The binder covers a largely hydrophobic surface on an Lrp/AsnC family transcriptional regulator from an unclassified Chryseobacterium. Strands and an adjoining loop offer nonpolar side chains and exposed backbone, while a neighbouring helix adds methionine, tyrosine and an acidic edge.

Target sequence: MTVFAQIQLKEHQQKALLSFMNEASKISEVMECYHMTGAFDILLKVCVKDMEEYTAVISNKLSNLPFVGTIQSVFVLTEAKRELGYDIQ

Starting minibinder, 94 residues: HLSEEELEREKRRIIAELQQLFQSFVTVAPKFNADKSAESLESLRKIVDRMKKAVDRFKEIAPDLERVIREIEQYYNFIRPYYLKLERRFKENQ

Structure prediction before any mutation:
Amino acid sequence: MTVFAQIQLKEHQQKALLSFMNEASKISEVMECYHMTGAFDILLKVCVKDMEEYTAVISNKLSNLPFVGTIQSVFVLTEAKRELGYDIQ
Amino acid sequence: HLSEEELEREKRRIIAELQQLFQSFVTVAPKFNADKSAESLESLRKIVDRMKKAVDRFKEIAPDLERVIREIEQYYNFIRPYYLKLERRFKENQ
């Protein structure tokens, strides 16, 4: 089960961003972590086996990250394509 | 009897409702785990019921969108069993 978490931080200084991303990267259920240029600050791709695991990740791990403000969980409707990386060469 | 424009608007409305219901469940379930209240459990039950109705309505108006239907059903099928587990835990503690 894949859920995307849209994170808004309480502070938008570089120090807060780096602190959040460093700690978020240590969470095993977090597969991908991106700093975004849009309406929210961070996008996390979270993978879990079931809904109980997802709610635990939110309440016990993501909500405890430094400077976390709001967390909005969005589900995937359709995946048209997935590439695991570009070959620049 | 719905026009093509009305059907598209209804599809988008249902998806937006399902997203709001999903987020609500994620927010309320931890509160229930902490307080074990009948109020929190009832809120979760209403969310699950509304998700079922929304999924069924989407299938009625857009049966051709098989990938979307499969995905929204999958999320409902993850949420409902967890709700039933929480309901069982509540009843065991009464």

The binder engages through helices 1 and 3. Its Phe22 and Tyr75 lie against target Phe75, its Gln19 and Gln23 hydrogen-bond to the target's backbone, and its Lys85 and Arg89 pair with target Glu52. All structures and outcomes here are computed, and none has been checked by experiment.

Each round edits the template, meaning the best design so far, and is compared with it. Residues belong to the binder unless marked as the target's.

## Round 1

Is F22M/K85N a gain-of-affinity pair of edits? No, predicted affinity falls, and the starting design remains the template.

Phe22 in helix 1 contacts target Val3, Met51, Ser73 and Phe75, whereas methionine holds only the last of these. In helix 3, Asn85 gives up the salt bridge to target Glu52. Losing either the broad ring or the charge could explain the decline.

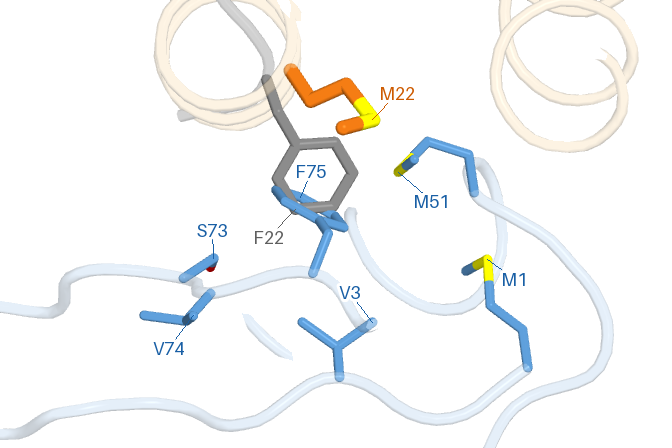
F22M near target Val3, Met51, Ser73 and Phe75, with the old side chain gray, the new one orange and target residues blue. In every panel, a dashed line is a polar contact in that particular model; the text follows the consensus of the predictions, so the two can differ.

## Round 2

Would R67G/F78A make a stronger or a weaker candidate? Stronger, the prediction suggests, and it becomes the template.

Both edits trim helix 3. Gly67 loses arginine's contact with target Thr78, and Ala78 only grazes target Met1, where phenylalanine rested. These reduced contacts do not explain the gain.

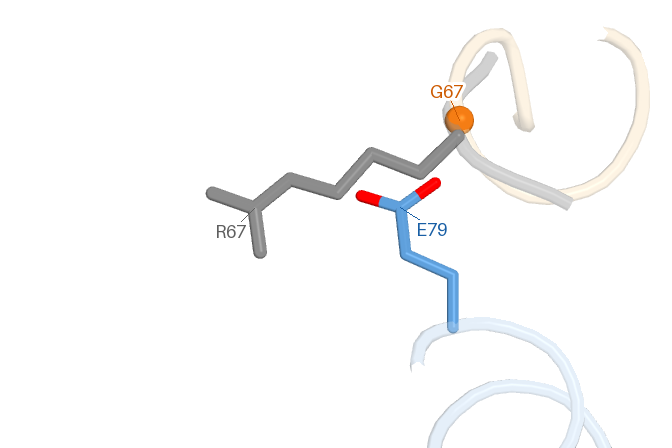
R67G near target Glu79, with the old binder overlaid on the new pose.

## Round 3

Is binding preserved, improved or reduced following P30I/Q74Y? Improved, as modelled, and both edits carry forward.

Pro30 in helix 1 meets only target Ser59, but isoleucine also reaches target Thr55 and Ile58. In helix 3, Tyr74 settles against target Met1, where glutamine had no lasting partner. Tyr75 gains contact with that methionine too, and Tyr82 hydrogen-bonds to target Thr55. Fuller nonpolar packing probably helps, and removing proline may steady the helix.

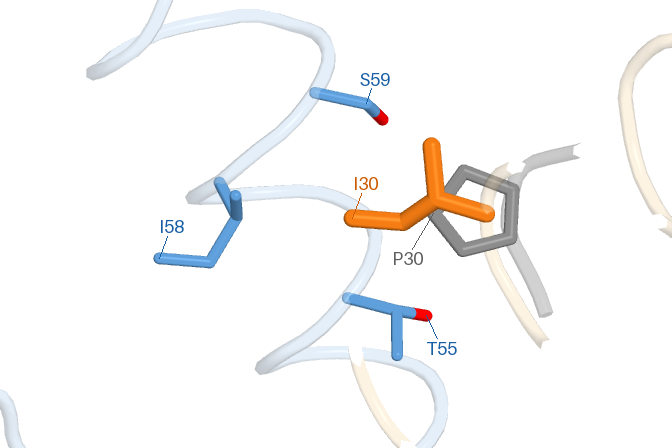
P30I beside target Thr55, Ile58 and Ser59.

## Round 4

Does Q20Y/V26S raise affinity? No, computed affinity drops, so the template stays.

In helix 1, Val26 rests on target Tyr54, while the smaller, polar serine only skims that residue and its neighbours. A hydroxyl probably suits this greasy patch poorly. Tyr20 also loses glutamine's faint contact with target Gln72 and may share the blame.

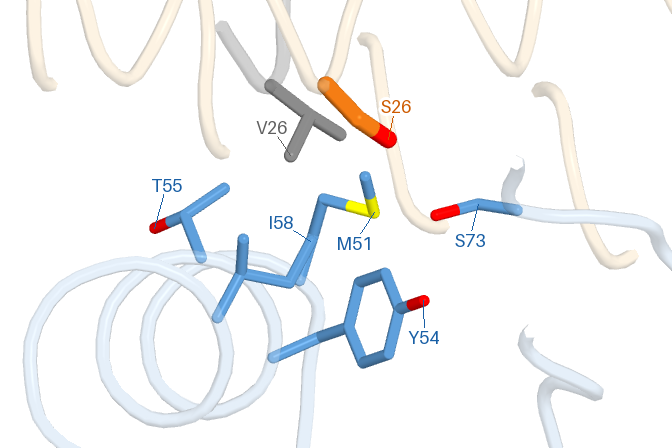
V26S among target Met51, Tyr54, Thr55, Ile58 and Ser73.

## Round 5

Would the I15L/I72W variant be a stronger or a weaker binder? Weaker, by prediction, and it is set aside.

Trp72 in helix 3 presses against target Phe75 and Leu77, which isoleucine only brushed. In helix 1, however, Leu15 loses target Leu77, and both Leu18's packing and Gln19's hydrogen bond to target Phe75 disappear. The bulky indole may crowd its neighbours, or leucine's different branching may fit less well.

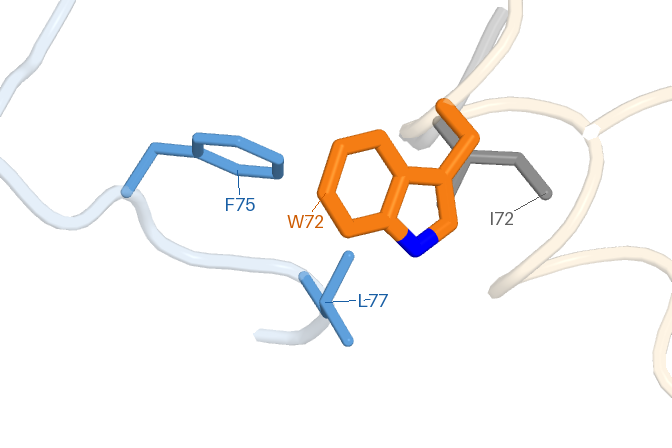
I72W beside target Phe75 and Leu77.

## Round 6

Does Q23N/L65R/I79V preserve, improve or reduce binding? It improves predicted binding, giving a new template.

Leu65, in a loop, had no stable partner, but arginine forms a salt bridge with target Glu83. The shorter Asn23 still contacts target Gln72 and bonds to the backbone of target Ser73, and Val79 retains target Met51. Gln19 and Tyr75 lose backbone bonds to target Ser73 and Val76, respectively. The new charge pair is a plausible benefit, though its effect is not isolated.

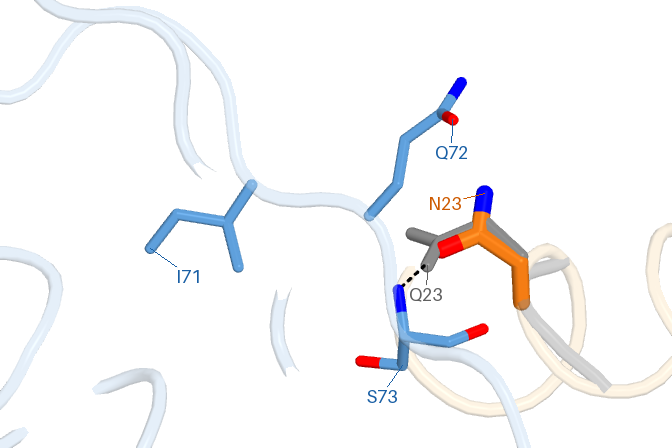
Q23N near target Ile71, Gln72 and Ser73, with the old binder overlaid on the new pose.

## Round 7

Is I15V/V26I/E66D a gain-of-affinity combination? No, it lowers modelled affinity and is dropped.

Val15 still meets target Leu77, and Ile26 reaches beyond target Tyr54 to target Met51 and Ile58. Position 66 stays off the interface. Meanwhile, Phe22 loses target Val74, and Tyr82 loses its hydrogen bond to target Thr55. Extra bulk at 26 may unsettle nearby packing, or the smaller Val15 may bury less surface.

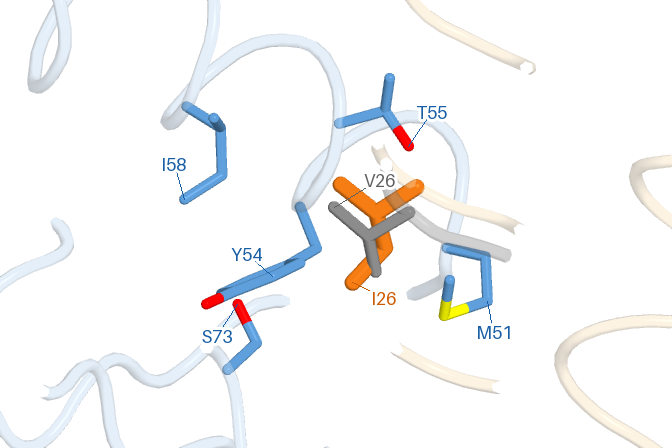
V26I among target Met51, Tyr54, Thr55, Ile58 and Ser73.

## Round 8

Would A34K/A54G/N93S strengthen or weaken the candidate? Neither; predicted binding is about the same, and the template stands.

These positions, one in each helix, make no lasting target contact before or after editing. Phe22 slips off target Val74 without evident cost.

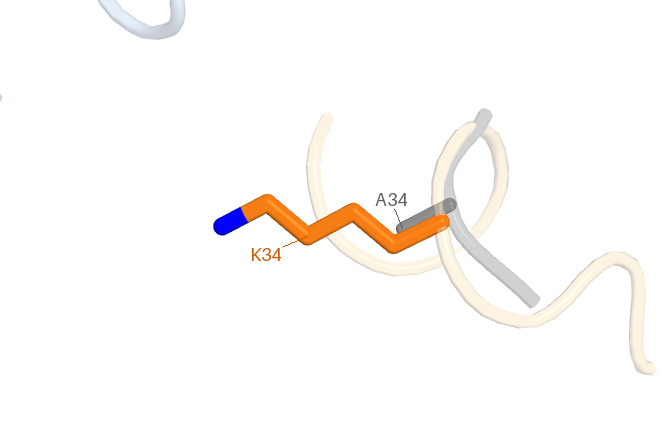
A34K, with no target residue close enough to show.

## Round 9

Is binding preserved, improved or reduced after R65A/E71D/Y74K? Reduced, as computed, so the edits are discarded.

Ala65 cannot form the salt bridge to target Glu83. Asp71 keeps target Leu77 and adds a hydrogen bond to target Thr78. Lys74 leaves target Met1 for target Phe75 and Leu77, bonding to the latter's backbone and to target Thr78. Ile15, Gln19 and Phe22 all lose some packing. The new hydrogen bonds apparently fail to repay these losses.

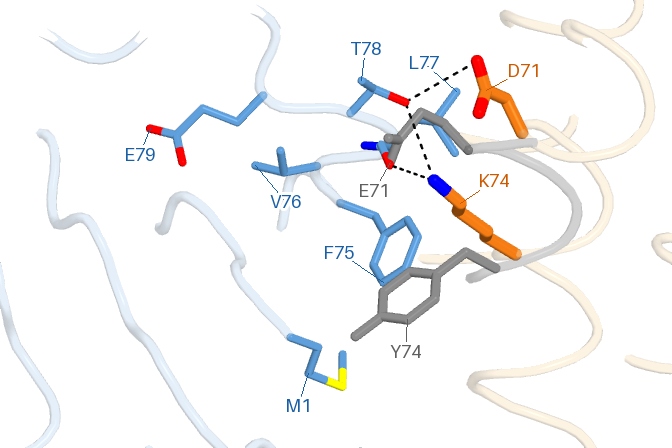
E71D/Y74K near target Met1, Phe75, Leu77 and Thr78.

## Round 10

Does T27N/A34K/D64E increase affinity? No, expected affinity is essentially unchanged, and the template is kept.

Asn27 in helix 1 just reaches target Ile71, where threonine had no regular contact. Positions 34 and 64 remain unengaged, which probably explains the lack of effect.

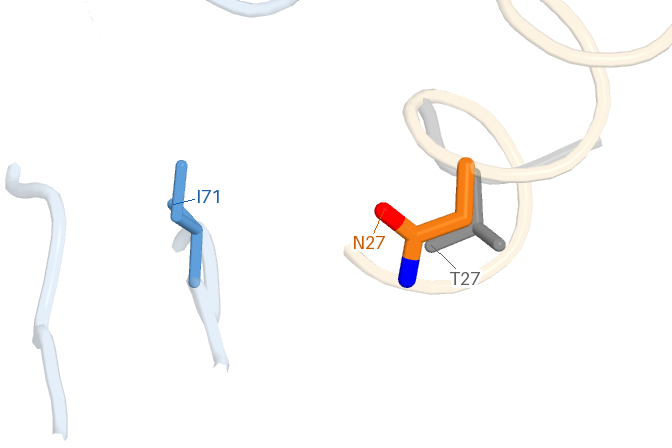
T27N near target Ile71.

## Round 11

Would the E5A/D35K variant bind more strongly or more weakly? Neither; it is predicted to be about equivalent and is not adopted.

Both edits remove negative charge from helix 1, at sites that engage the target in neither form. Charge here seems to matter little.

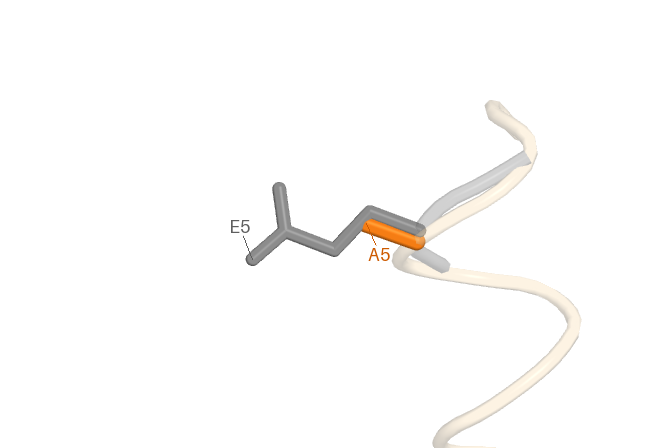
E5A, with no target residue near enough to draw.

## Round 12

Is binding maintained, improved or reduced with I15Y/R70G/Y74W? Greatly reduced, in the prediction, and the template holds.

Tyr15 keeps contact with target Leu77, Gly70 loses a glancing contact with target Glu79, and Trp74 moves from target Met1 to target Phe75. Tyr75 loses its bond to the backbone of target Thr2, and Gln19 and Phe22 shed some packing. The larger rings may distort the fit, while glycine may loosen helix 3.

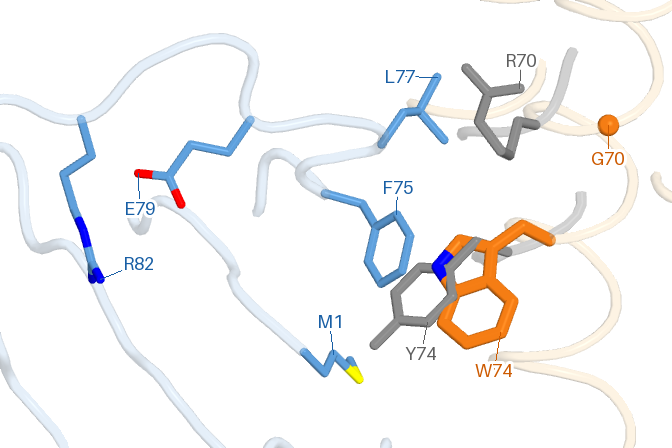
R70G/Y74W near target Met1, Phe75, Leu77 and Glu79.

## Round 13

Is N23I/E71R a gain-of-affinity pair? No, predicted affinity declines, and neither edit is kept.

Ile23 still touches target Gln72, but its side chain cannot hydrogen-bond to the backbone of target Ser73. Gln19 picks up a bond there instead. Arg71 keeps target Leu77 and adds target Val76, while Ile30 loses target Ser59. Placing hydrocarbon beside polar backbone is one likely cost, although the charge reversal at 71 could contribute.

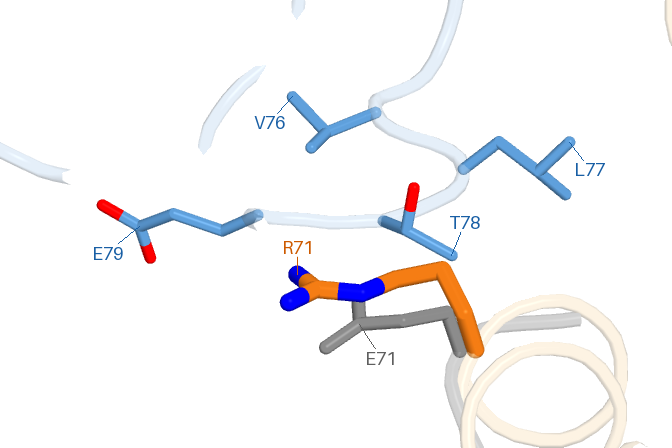
E71R beside target Val76, Leu77, Thr78 and Glu79.

## Round 14

Would Y82W/K85Y give a stronger or a weaker candidate? Far weaker, as modelled, leaving the template in place.

Trp82 retains target Met51 and Glu52 but loses both packing and hydrogen bonding with target Thr55. Tyr85 forfeits the salt bridge to target Glu52, and Arg89's bridge goes too. Stripping this acid of its positive partners plausibly drives the decline, though tryptophan's bulk may add to it.

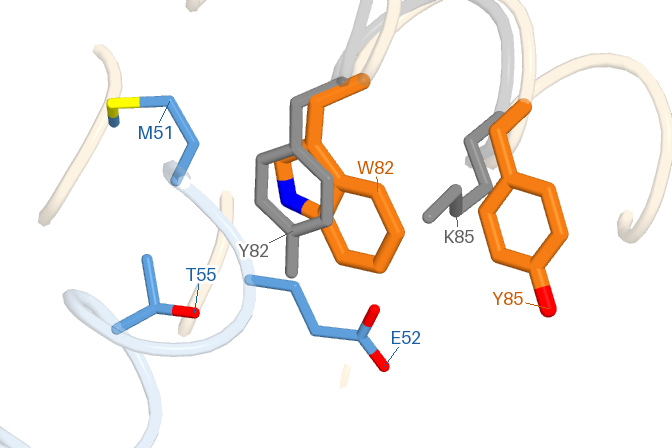
Y82W/K85Y near target Met51, Glu52 and Thr55.

## Round 15

Is binding preserved, improved or reduced following Y75E/R89K? Reduced, by computation, so the template is unchanged.

Glu75 keeps target Phe75 but loses target Met1 and the backbone bond to target Thr2. Tyr74 also lets go of the methionine. A carboxylate is probably a poor substitute for a ring on this nonpolar surface. Lys89, shorter than arginine, keeps the charge but loses the salt bridge to target Glu52.

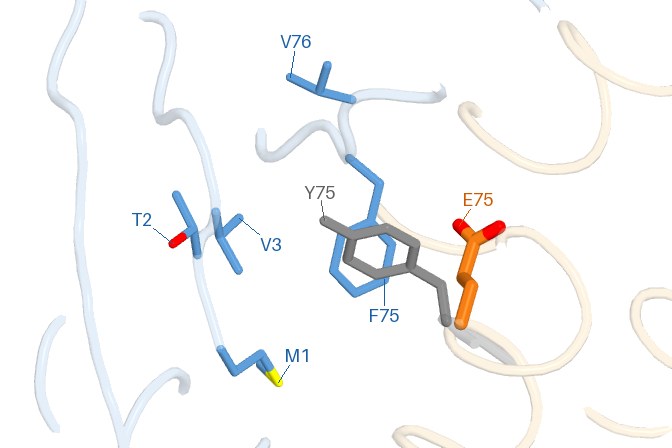
Y75E near target Met1, Thr2 and Phe75.

## Round 16

Does L18V/E71I/Y82F bring a gain in affinity? No, predicted affinity stays about level, and the template remains.

Val18 preserves contact with target Phe75, and Ile71 adds that ring while keeping target Leu77. Phe82 holds target Met51 and Glu52 but, lacking the hydroxyl, loses target Thr55. That hydrogen bond seems dispensable, unless the added packing at 71 offsets its loss.

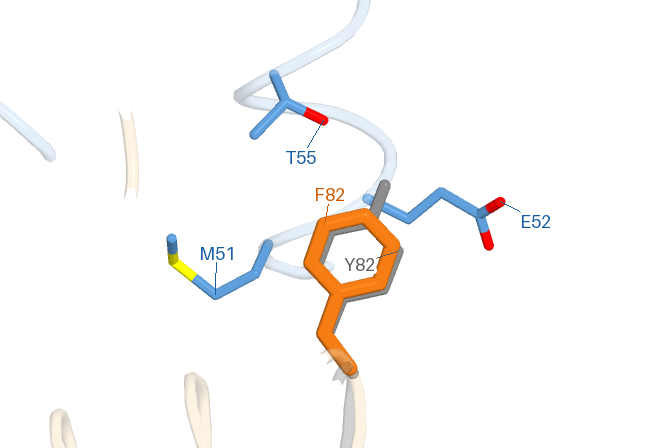
Y82F beside target Met51, Glu52 and Thr55.

## What this target wants

The best design comes from round 6 and carries Q23N/P30I/L65R/R67G/Q74Y/F78A/I79V. It is predicted to bind far better than the start, with a confidently modelled interface.

Final sequence: HLSEEELEREKRRIIAELQQLFNSFVTVAIKFNADKSAESLESLRKIVDRMKKAVDRFKEIAPDREGVIREIEYYYNAVRPYYLKLERRFKENQ

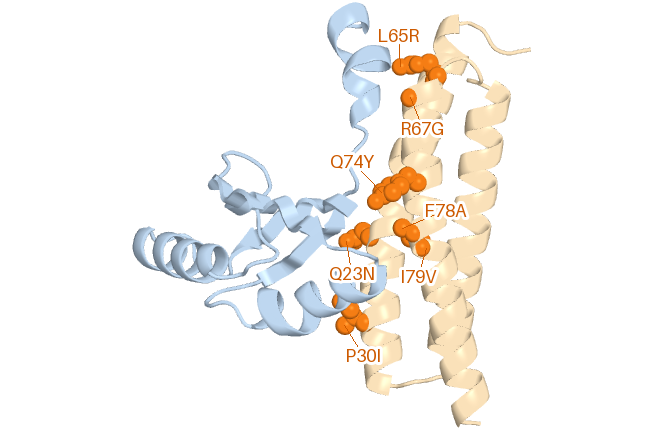
The final complex, with the target pale blue, the binder pale orange and side chains that differ from the start as orange spheres.

Because every round combines edits, preferences at single positions are inferences. The predictions favor an aromatic centre, with Phe22 against target Val3, Met51 and Phe75, and Tyr74 and Tyr75 over target Met1. Around it they favor branched nonpolar side chains: Ile15 on target Leu77, Val26 on target Tyr54, Ile30 on target Ile58 and Val79 on target Met51. Position 82 appears to accept tyrosine or phenylalanine, and positions 67 and 78 can be small.

For polar contacts, the predictions favor amides at 19 and 23 facing the target's backbone, Arg65 beside target Glu83, and Lys85 and Arg89 beside target Glu52. They disfavor designs that break those salt bridges, remove the rings at 22 or 75, or put tryptophan at 72, 74 or 82. Every tested replacement of Ile15 or Val26 also accompanies weaker predicted binding, while rounds confined to positions outside the interface make little difference.